# Mutations of a minibinder against a Theileria prefoldin subunit

The only phenylalanine of the target, a prefoldin subunit from Theileria, lies on a β-strand in an otherwise largely helical protein. A 76-residue minibinder was mutated against this target, and each mutant was compared with the working design, the best sequence at that point. All structures and effects on binding were computed by prediction, not measured.

Target sequence: MEDLINEINSLREKHREQTIVHSQLLTQQNESTAALNEIKLVEDDTKIFKATGPILTSQTKEDAVSTISKRLEYINTEIETVDKSITTLQSKIEEKCKKLEALKAKNTPTVPAST

Starting binder: MSAEEMIALLERLVRERKLEEAIESLIRFLKENPDVSEEDLERMFAILAEGMKRSNGRPLTIRVSPNMPDIIFILN

The predicted pose of the binder on its target:
């Protein structure tokens, strides 16, 4: 019983960690999508500059669209991976919680703990 | 040129609505000064971003890492 409780708690912690990663990826997706939409609307000769850390460079509209699109493809793949992980963790937690409830029913007859 | 002199130059150029000159000056400075502190770098980019808000530019932030997000400056 104690081992099963420890497994459930470990899985719940992993689930929380993946939920945080998922939220961070959604934020990155929203920012990159907004940037892509804005860049697509500007004129082709619009001056675009990108700062990456201490490096500041000029970009054409075409290069900026390509770079952000590739970044979005990567982010979408990571979101999909994290979604699958969260779903798997949820299923494992549910299965082990049912086992725990069954073990509790065997060791303590059905008496409500309402006091 | 020092980081403080560059910051003062950026503030002046932004105030005068010379955003392209400000960005080009910063590009040259960073090439010549690869050891600029993160604090000074963030301050310099913040000056550009604020200046772009006030002059119809649209600075966009794309985070690549938690410490050094990508910043995109669009000059309209």
């Amino acid at each position: 019983m104690e081992d099963l409780i420890n497994e459930i708690n470990s899985l719940r912690e992993k689930h929380r960690e993946q939920t945080i990663v998922h939220s961070q990826l959604l934020t990155q997706q929203n920012e990159s999508t907004a940037a892509l939409n804005e860049i697509k609307l500007v004129e082709d000769d619009t001056k675009i500059f990108k700062a990456t850390g201490p490096i500041l460079t000029s970009q054409t509209k075409e290069d900026a669209v390509s770079t952000i699109s590739k970044r979005l493809e990567y982010i979408n793949t990571e979101i999909e991976t994290v979604d699958k992980s969260i779903t798997t963790l949820q299923s494992k937690i549910e299965e082990k919680c049912k086992k725990l409830e069954a073990l509790k029913a065997k060791n303590t007859p059905t008496v409500p703990a309402s006091t | 040129m020092s980081a403080e002199e560059m910051i003062a130059l950026l503030e002046r150029l932004v105030r005068e609505r010379k955003l392209e000159e400000a960005i080009e000056s910063l590009i040259r400075f960073l090439k010549e000064n690869p050891d600029v502190s993160e604090e000074d770098l963030e301050r310099m980019f913040a000056i550009l971003a604020e200046g772009m808000k006030r002059s119809n530019g649209r600075p966009l932030t794309i985070r690549v890492s938690p410490n050094m997000p990508d910043i995109i400056f669009i000059l309209n």

All mutations were in the binder, and target residues are identified as such.

## The binder's loops, helices and strands

The first mutant combined the loop mutations R17K and S65Y. The starting design could not be placed reliably on the target, so none of its residues had assignable contacts. Upon mutation, the complex was predicted to form less readily. The mutant's placement was also uncertain, and the starting sequence remained the working design.

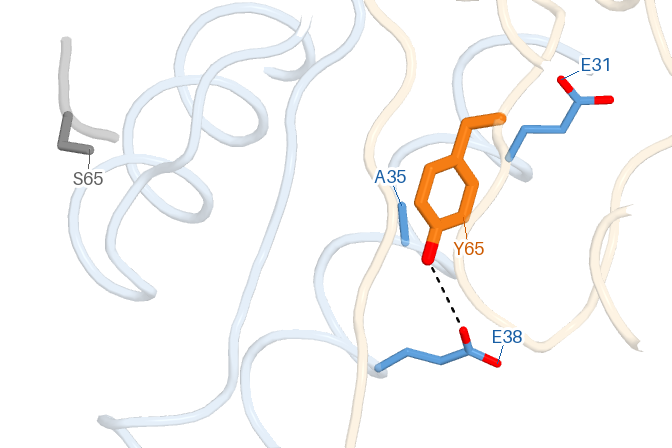
S65Y with the old binder laid onto the new pose, showing the old side chain in gray, the new one in orange and target E31, A35 and E38 in blue. These views use one predicted model apiece and draw its polar contacts as dashes; the text counts only contacts that most of the models share.

S65Y was next paired with L19I in the second helix, where the leucine likewise had no known partner. In the prediction, this mutant looked like a step backward. No dependable contacts emerged to explain the decline.

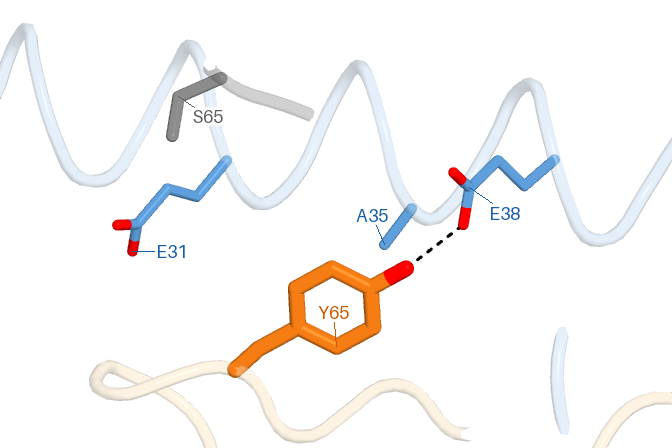
S65Y near target E31, A35 and E38, with the old binder superimposed on the new pose.

E20F and F45M added an aromatic ring to the second helix and removed one from the third, at positions without established contacts. The pair probably left the binder holding the target less tightly, as modelled. The binding mode stayed unresolved, and the two effects could not be separated.

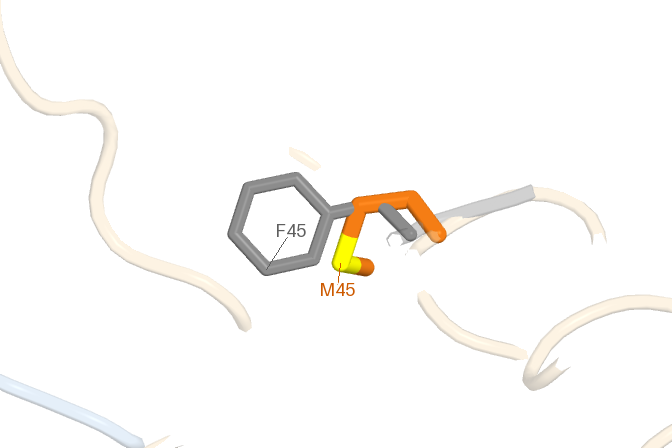
F45M with the old binder overlaid on the new pose and no target residue close enough to draw.

R63E reversed a loop charge, and L75Q made a leucine near the C-terminus polar. Neither original residue had a defined partner. With these mutations, the modelled complex formed less readily. It offered no trustworthy geometry from which to infer a cause.

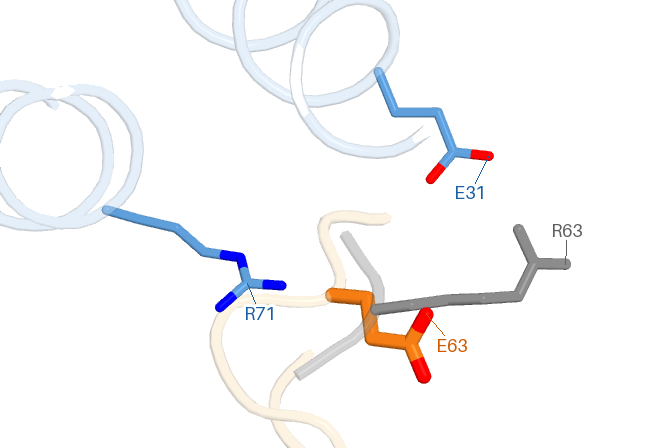
R63E shown with target E31 and R71.

L26A in the second helix, V64Q in a loop and I71G in the second strand each replaced a hydrophobic residue whose contacts were unknown. This mutant looked like a setback for predicted binding. It also lacked a clear placement, although lost hydrophobic bulk and a flexible glycine within a strand may have destabilized the binder itself.

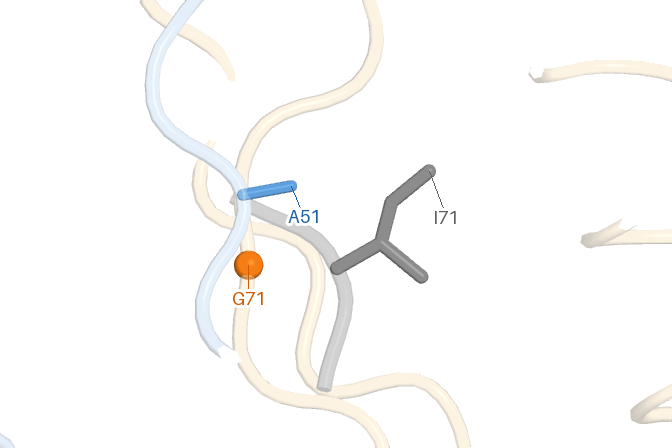
I71G shown with target A51.

S65Y was then made alone, replacing the small loop serine, still without a known partner, with an aromatic residue. The prediction was that it probably loosened binding. No reliable contacts appeared, but the result suggested that the tyrosine had contributed to the decline of both earlier mutants carrying it.

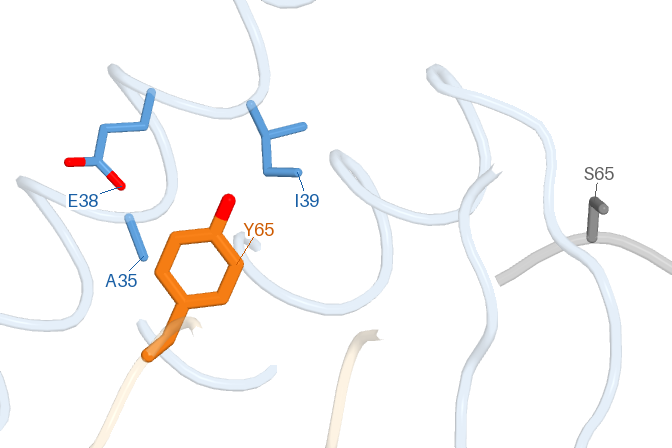
S65Y near target A35, E38 and I39, with the old binder laid onto the new pose.

I23S in the second helix was combined with the loop mutations V64I and P69S, all at positions with undetermined contacts. Upon these changes, the complex was expected to form less readily. Its arrangement remained too uncertain to implicate any one of them.

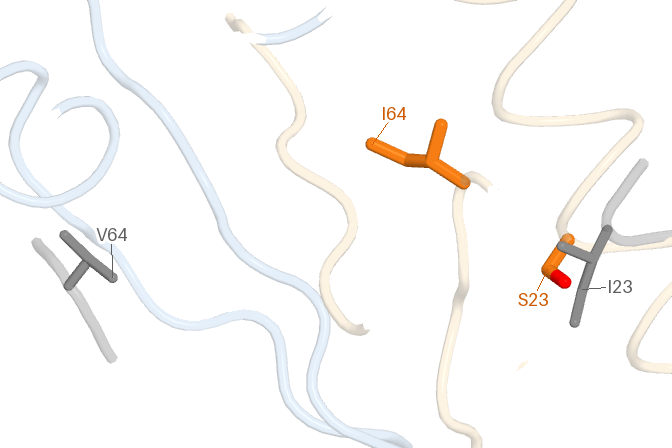
I23S and V64I with the old binder superimposed on the new pose and no target residue within drawing range.

L19A shortened a side chain in the second helix, while E42R and L75R added positive charge to the third helix and the C-terminal loop. None of the replaced residues had an identified partner. The computed result looked like a step backward, and again there was no settled interface to account for it.

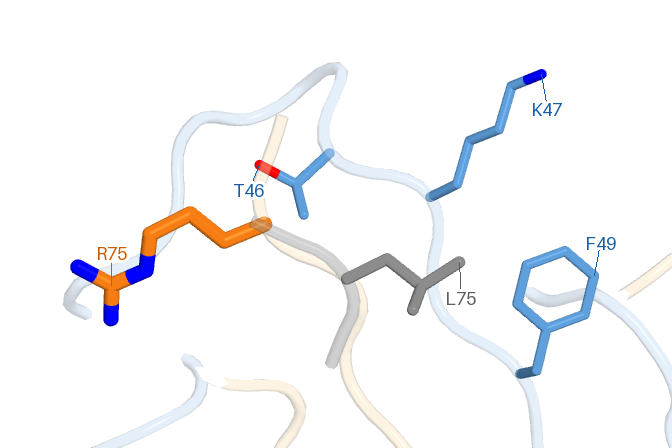
L75R shown with target T46, K47 and F49.

I62V trimmed one carbon from a first-strand residue whose contacts were undefined. It probably left predicted binding about as tight as before. Placement remained ambiguous after this conservative change, which was not carried forward.

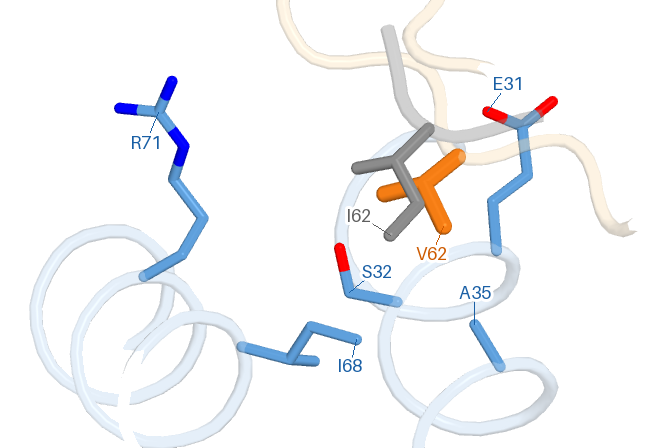
I62V shown with target E31, S32, A35, I68 and R71.

I23L and L30D in the second helix were combined with R58M in the first strand, again without prior contacts to consult. Upon mutation, the predicted complex formed less readily. An aspartate in place of a helical leucine may have disturbed the fold, but no credible pose was available to support an explanation.

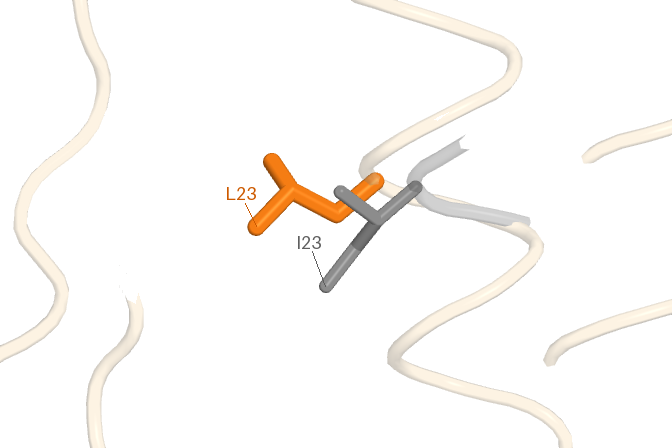
I23L with the old binder overlaid on the new pose and no target residue near enough to show.

R17K and E42R, each previously tried alongside other mutations, were now combined. Neither R17 nor E42 had an assignable contact. This mutant looked like an improvement in the prediction and became the working design. The binder now took a defined position on the target, yet neither K17 nor R42 touched it consistently. The benefit was presumably indirect, perhaps through the binder's charge distribution, and could not be assigned to either mutation alone.

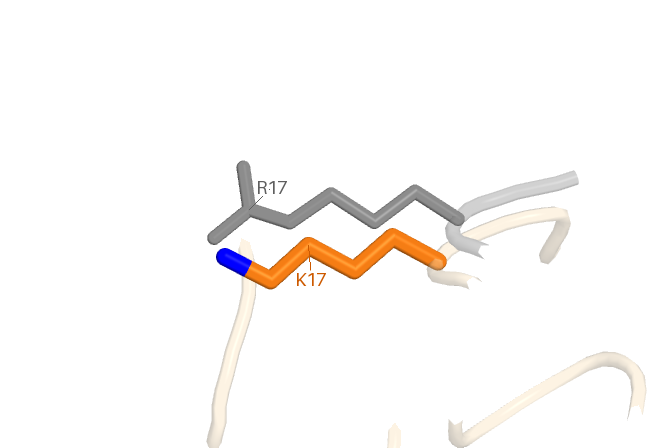
R17K, with no target residue close enough to draw.

## The target's strands and the turn between them

F45Y added a hydroxyl to a third-helix ring that rested against target A51. It probably left the binder gripping the target more tightly, as computed, and was carried forward. Y45 kept the contact with target A51 and formed a hydrogen bond to the backbone of target G53, in the turn between the strands. Binder L41 also came to lie against that glycine. Tyrosine likely suited this position because it preserved the ring's packing while reaching a backbone left accessible by glycine's lack of a side chain.

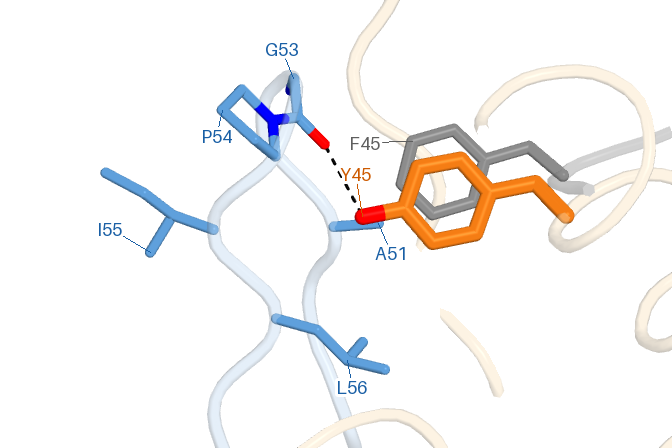
F45Y shown with target A51, G53, P54, I55 and L56.

F73I altered a second-strand residue that shared a backbone hydrogen bond with target F49 and nestled against target F49 and L56. Upon F73I, the complex was predicted to form far less readily, and the mutation was discarded. The binder no longer had a reliable position. Because isoleucine is hydrophobic and well suited to strands, the loss suggested that this patch needed the reach and flat face of the aromatic ring.

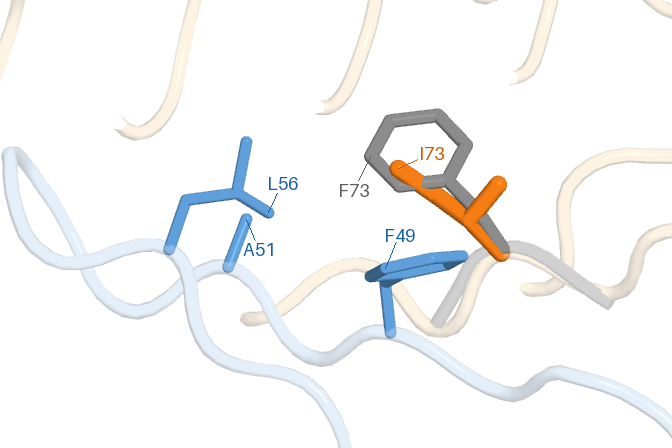
F73I shown with target F49, A51 and L56.

V64R and L75K put positive charges at two loop positions. V64 had leaned on target R71, while L75 had packed against target F49 and made a backbone hydrogen bond with target K47. The modelled mutant looked like a large step backward and was not kept. The defined binding mode disappeared. Repulsion from target R71 and K47, or lost packing on target F49, could have been responsible, but neither mutation was tested alone.

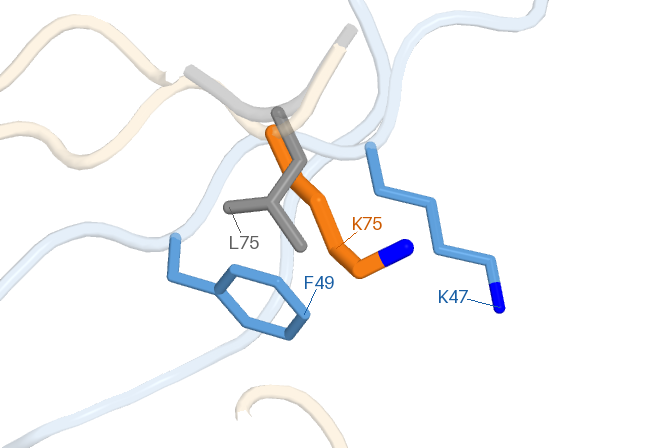
L75K shown with target K47 and F49.

## The target's helical face and the adjoining strand

L19I in the second helix, P59V in the first strand and the loop mutation S65Y replaced residues that made no persistent contact with the target. Together they probably left the binder bound far more tightly, according to the prediction, and this mutant became the working design.

Y65 now lay against Q24 and T27 on a target helix, whereas I19 and V59 made no lasting target contact. Nearby, binder I62 gained packing against target E31, and binder R63 against target T27. In exchange, binder I62 left target I68, binder V64 left target R71, and binder D70 lost its hydrogen bond to target T52. This part of the binder thus appeared to shift toward the helix bearing target T27 and E31.

S65Y had lowered predicted binding in the starting design, both alone and with L19I, so the tyrosine could not simply be given the credit. Replacing proline with the strand-favoring valine may have helped position the segment, or the mutations already retained may have supplied a pose in which the ring was useful.

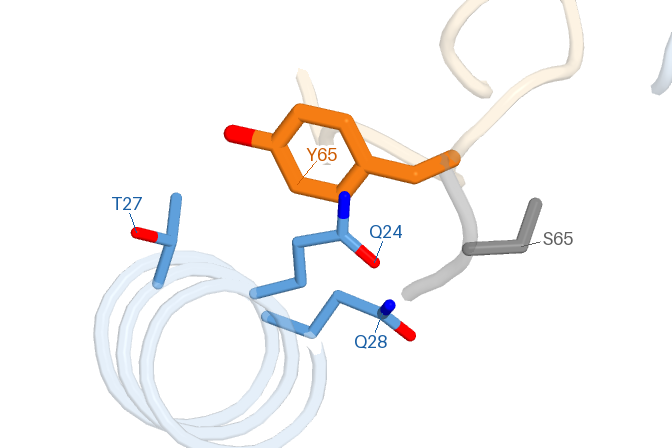
S65Y near target Q24, T27 and Q28, with the old binder laid onto the new pose.

I74E introduced a carboxylate in the second strand, where the isoleucine had only grazed target I39, V42, T46, K47 and I48. Upon I74E, the computed complex formed far less readily, and the working design was unchanged. The mutant could not be placed with confidence. Light as the original contacts were, the surroundings were largely nonpolar, and burying a charge there was probably costly enough to disrupt the neighboring strand pairing.

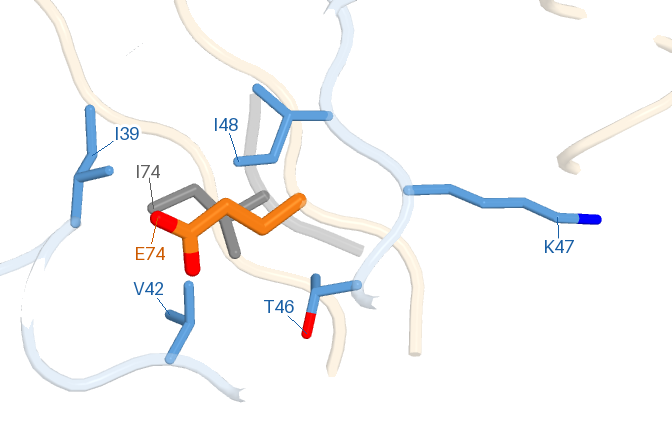
I74E shown with target I39, V42, T46, K47 and I48.

## The whole interface

The best design overall carried R17K, L19I, E42R, F45Y, P59V and S65Y. Its predicted binding was far better than that of the starting design, and its interface was modelled with confidence.

Final binder: MSAEEMIALLERLVREKKIEEAIESLIRFLKENPDVSEEDLRRMYAILAEGMKRSNGRVLTIRVYPNMPDIIFILN

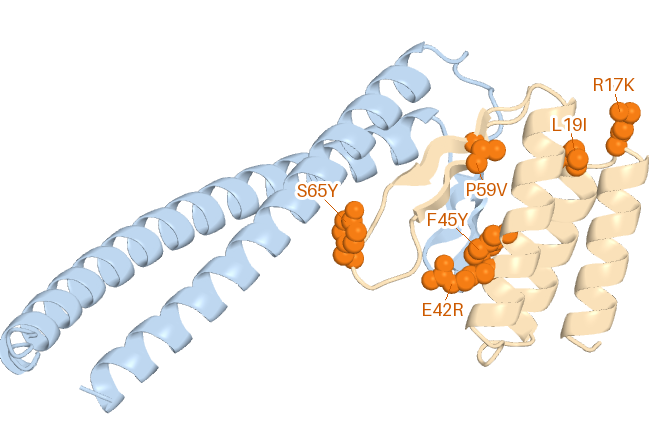
The final complex, with the target in pale blue, the binder in pale orange and the side chains that differ from the start as orange spheres.

The predictions favored a binder that paired with the target's strand, through backbone hydrogen bonds from binder I71, F73 and L75 to target A51, F49 and K47, respectively. Binder I23, L26, I27, F73 and L75 covered the hydrophobic patch formed by target F49 and L56. Along the target helix, binder L60 and I62 packed around target A35, and binder Y65 met target Q24 and T27. Salt bridges joined binder E20, R58, R63 and D70 to target K47, E38, E31 and R71, respectively, although none was tested in isolation.

The clearest predicted preferences in the binder were for an aromatic ring at position 73, a nonpolar side chain at 74 and a tyrosine at 45 able to reach the backbone of target G53. Evidence from combined mutations also favored uncharged, hydrophobic residues at 64 and 75, and supported tyrosine at 65 only in the company of the other retained changes. The predictions argued against trading the ring at 73 for a smaller branched side chain, adding positive charge beside target K47 and R71, and placing a carboxylate near target I39 and I48, even where the existing contact seemed slight.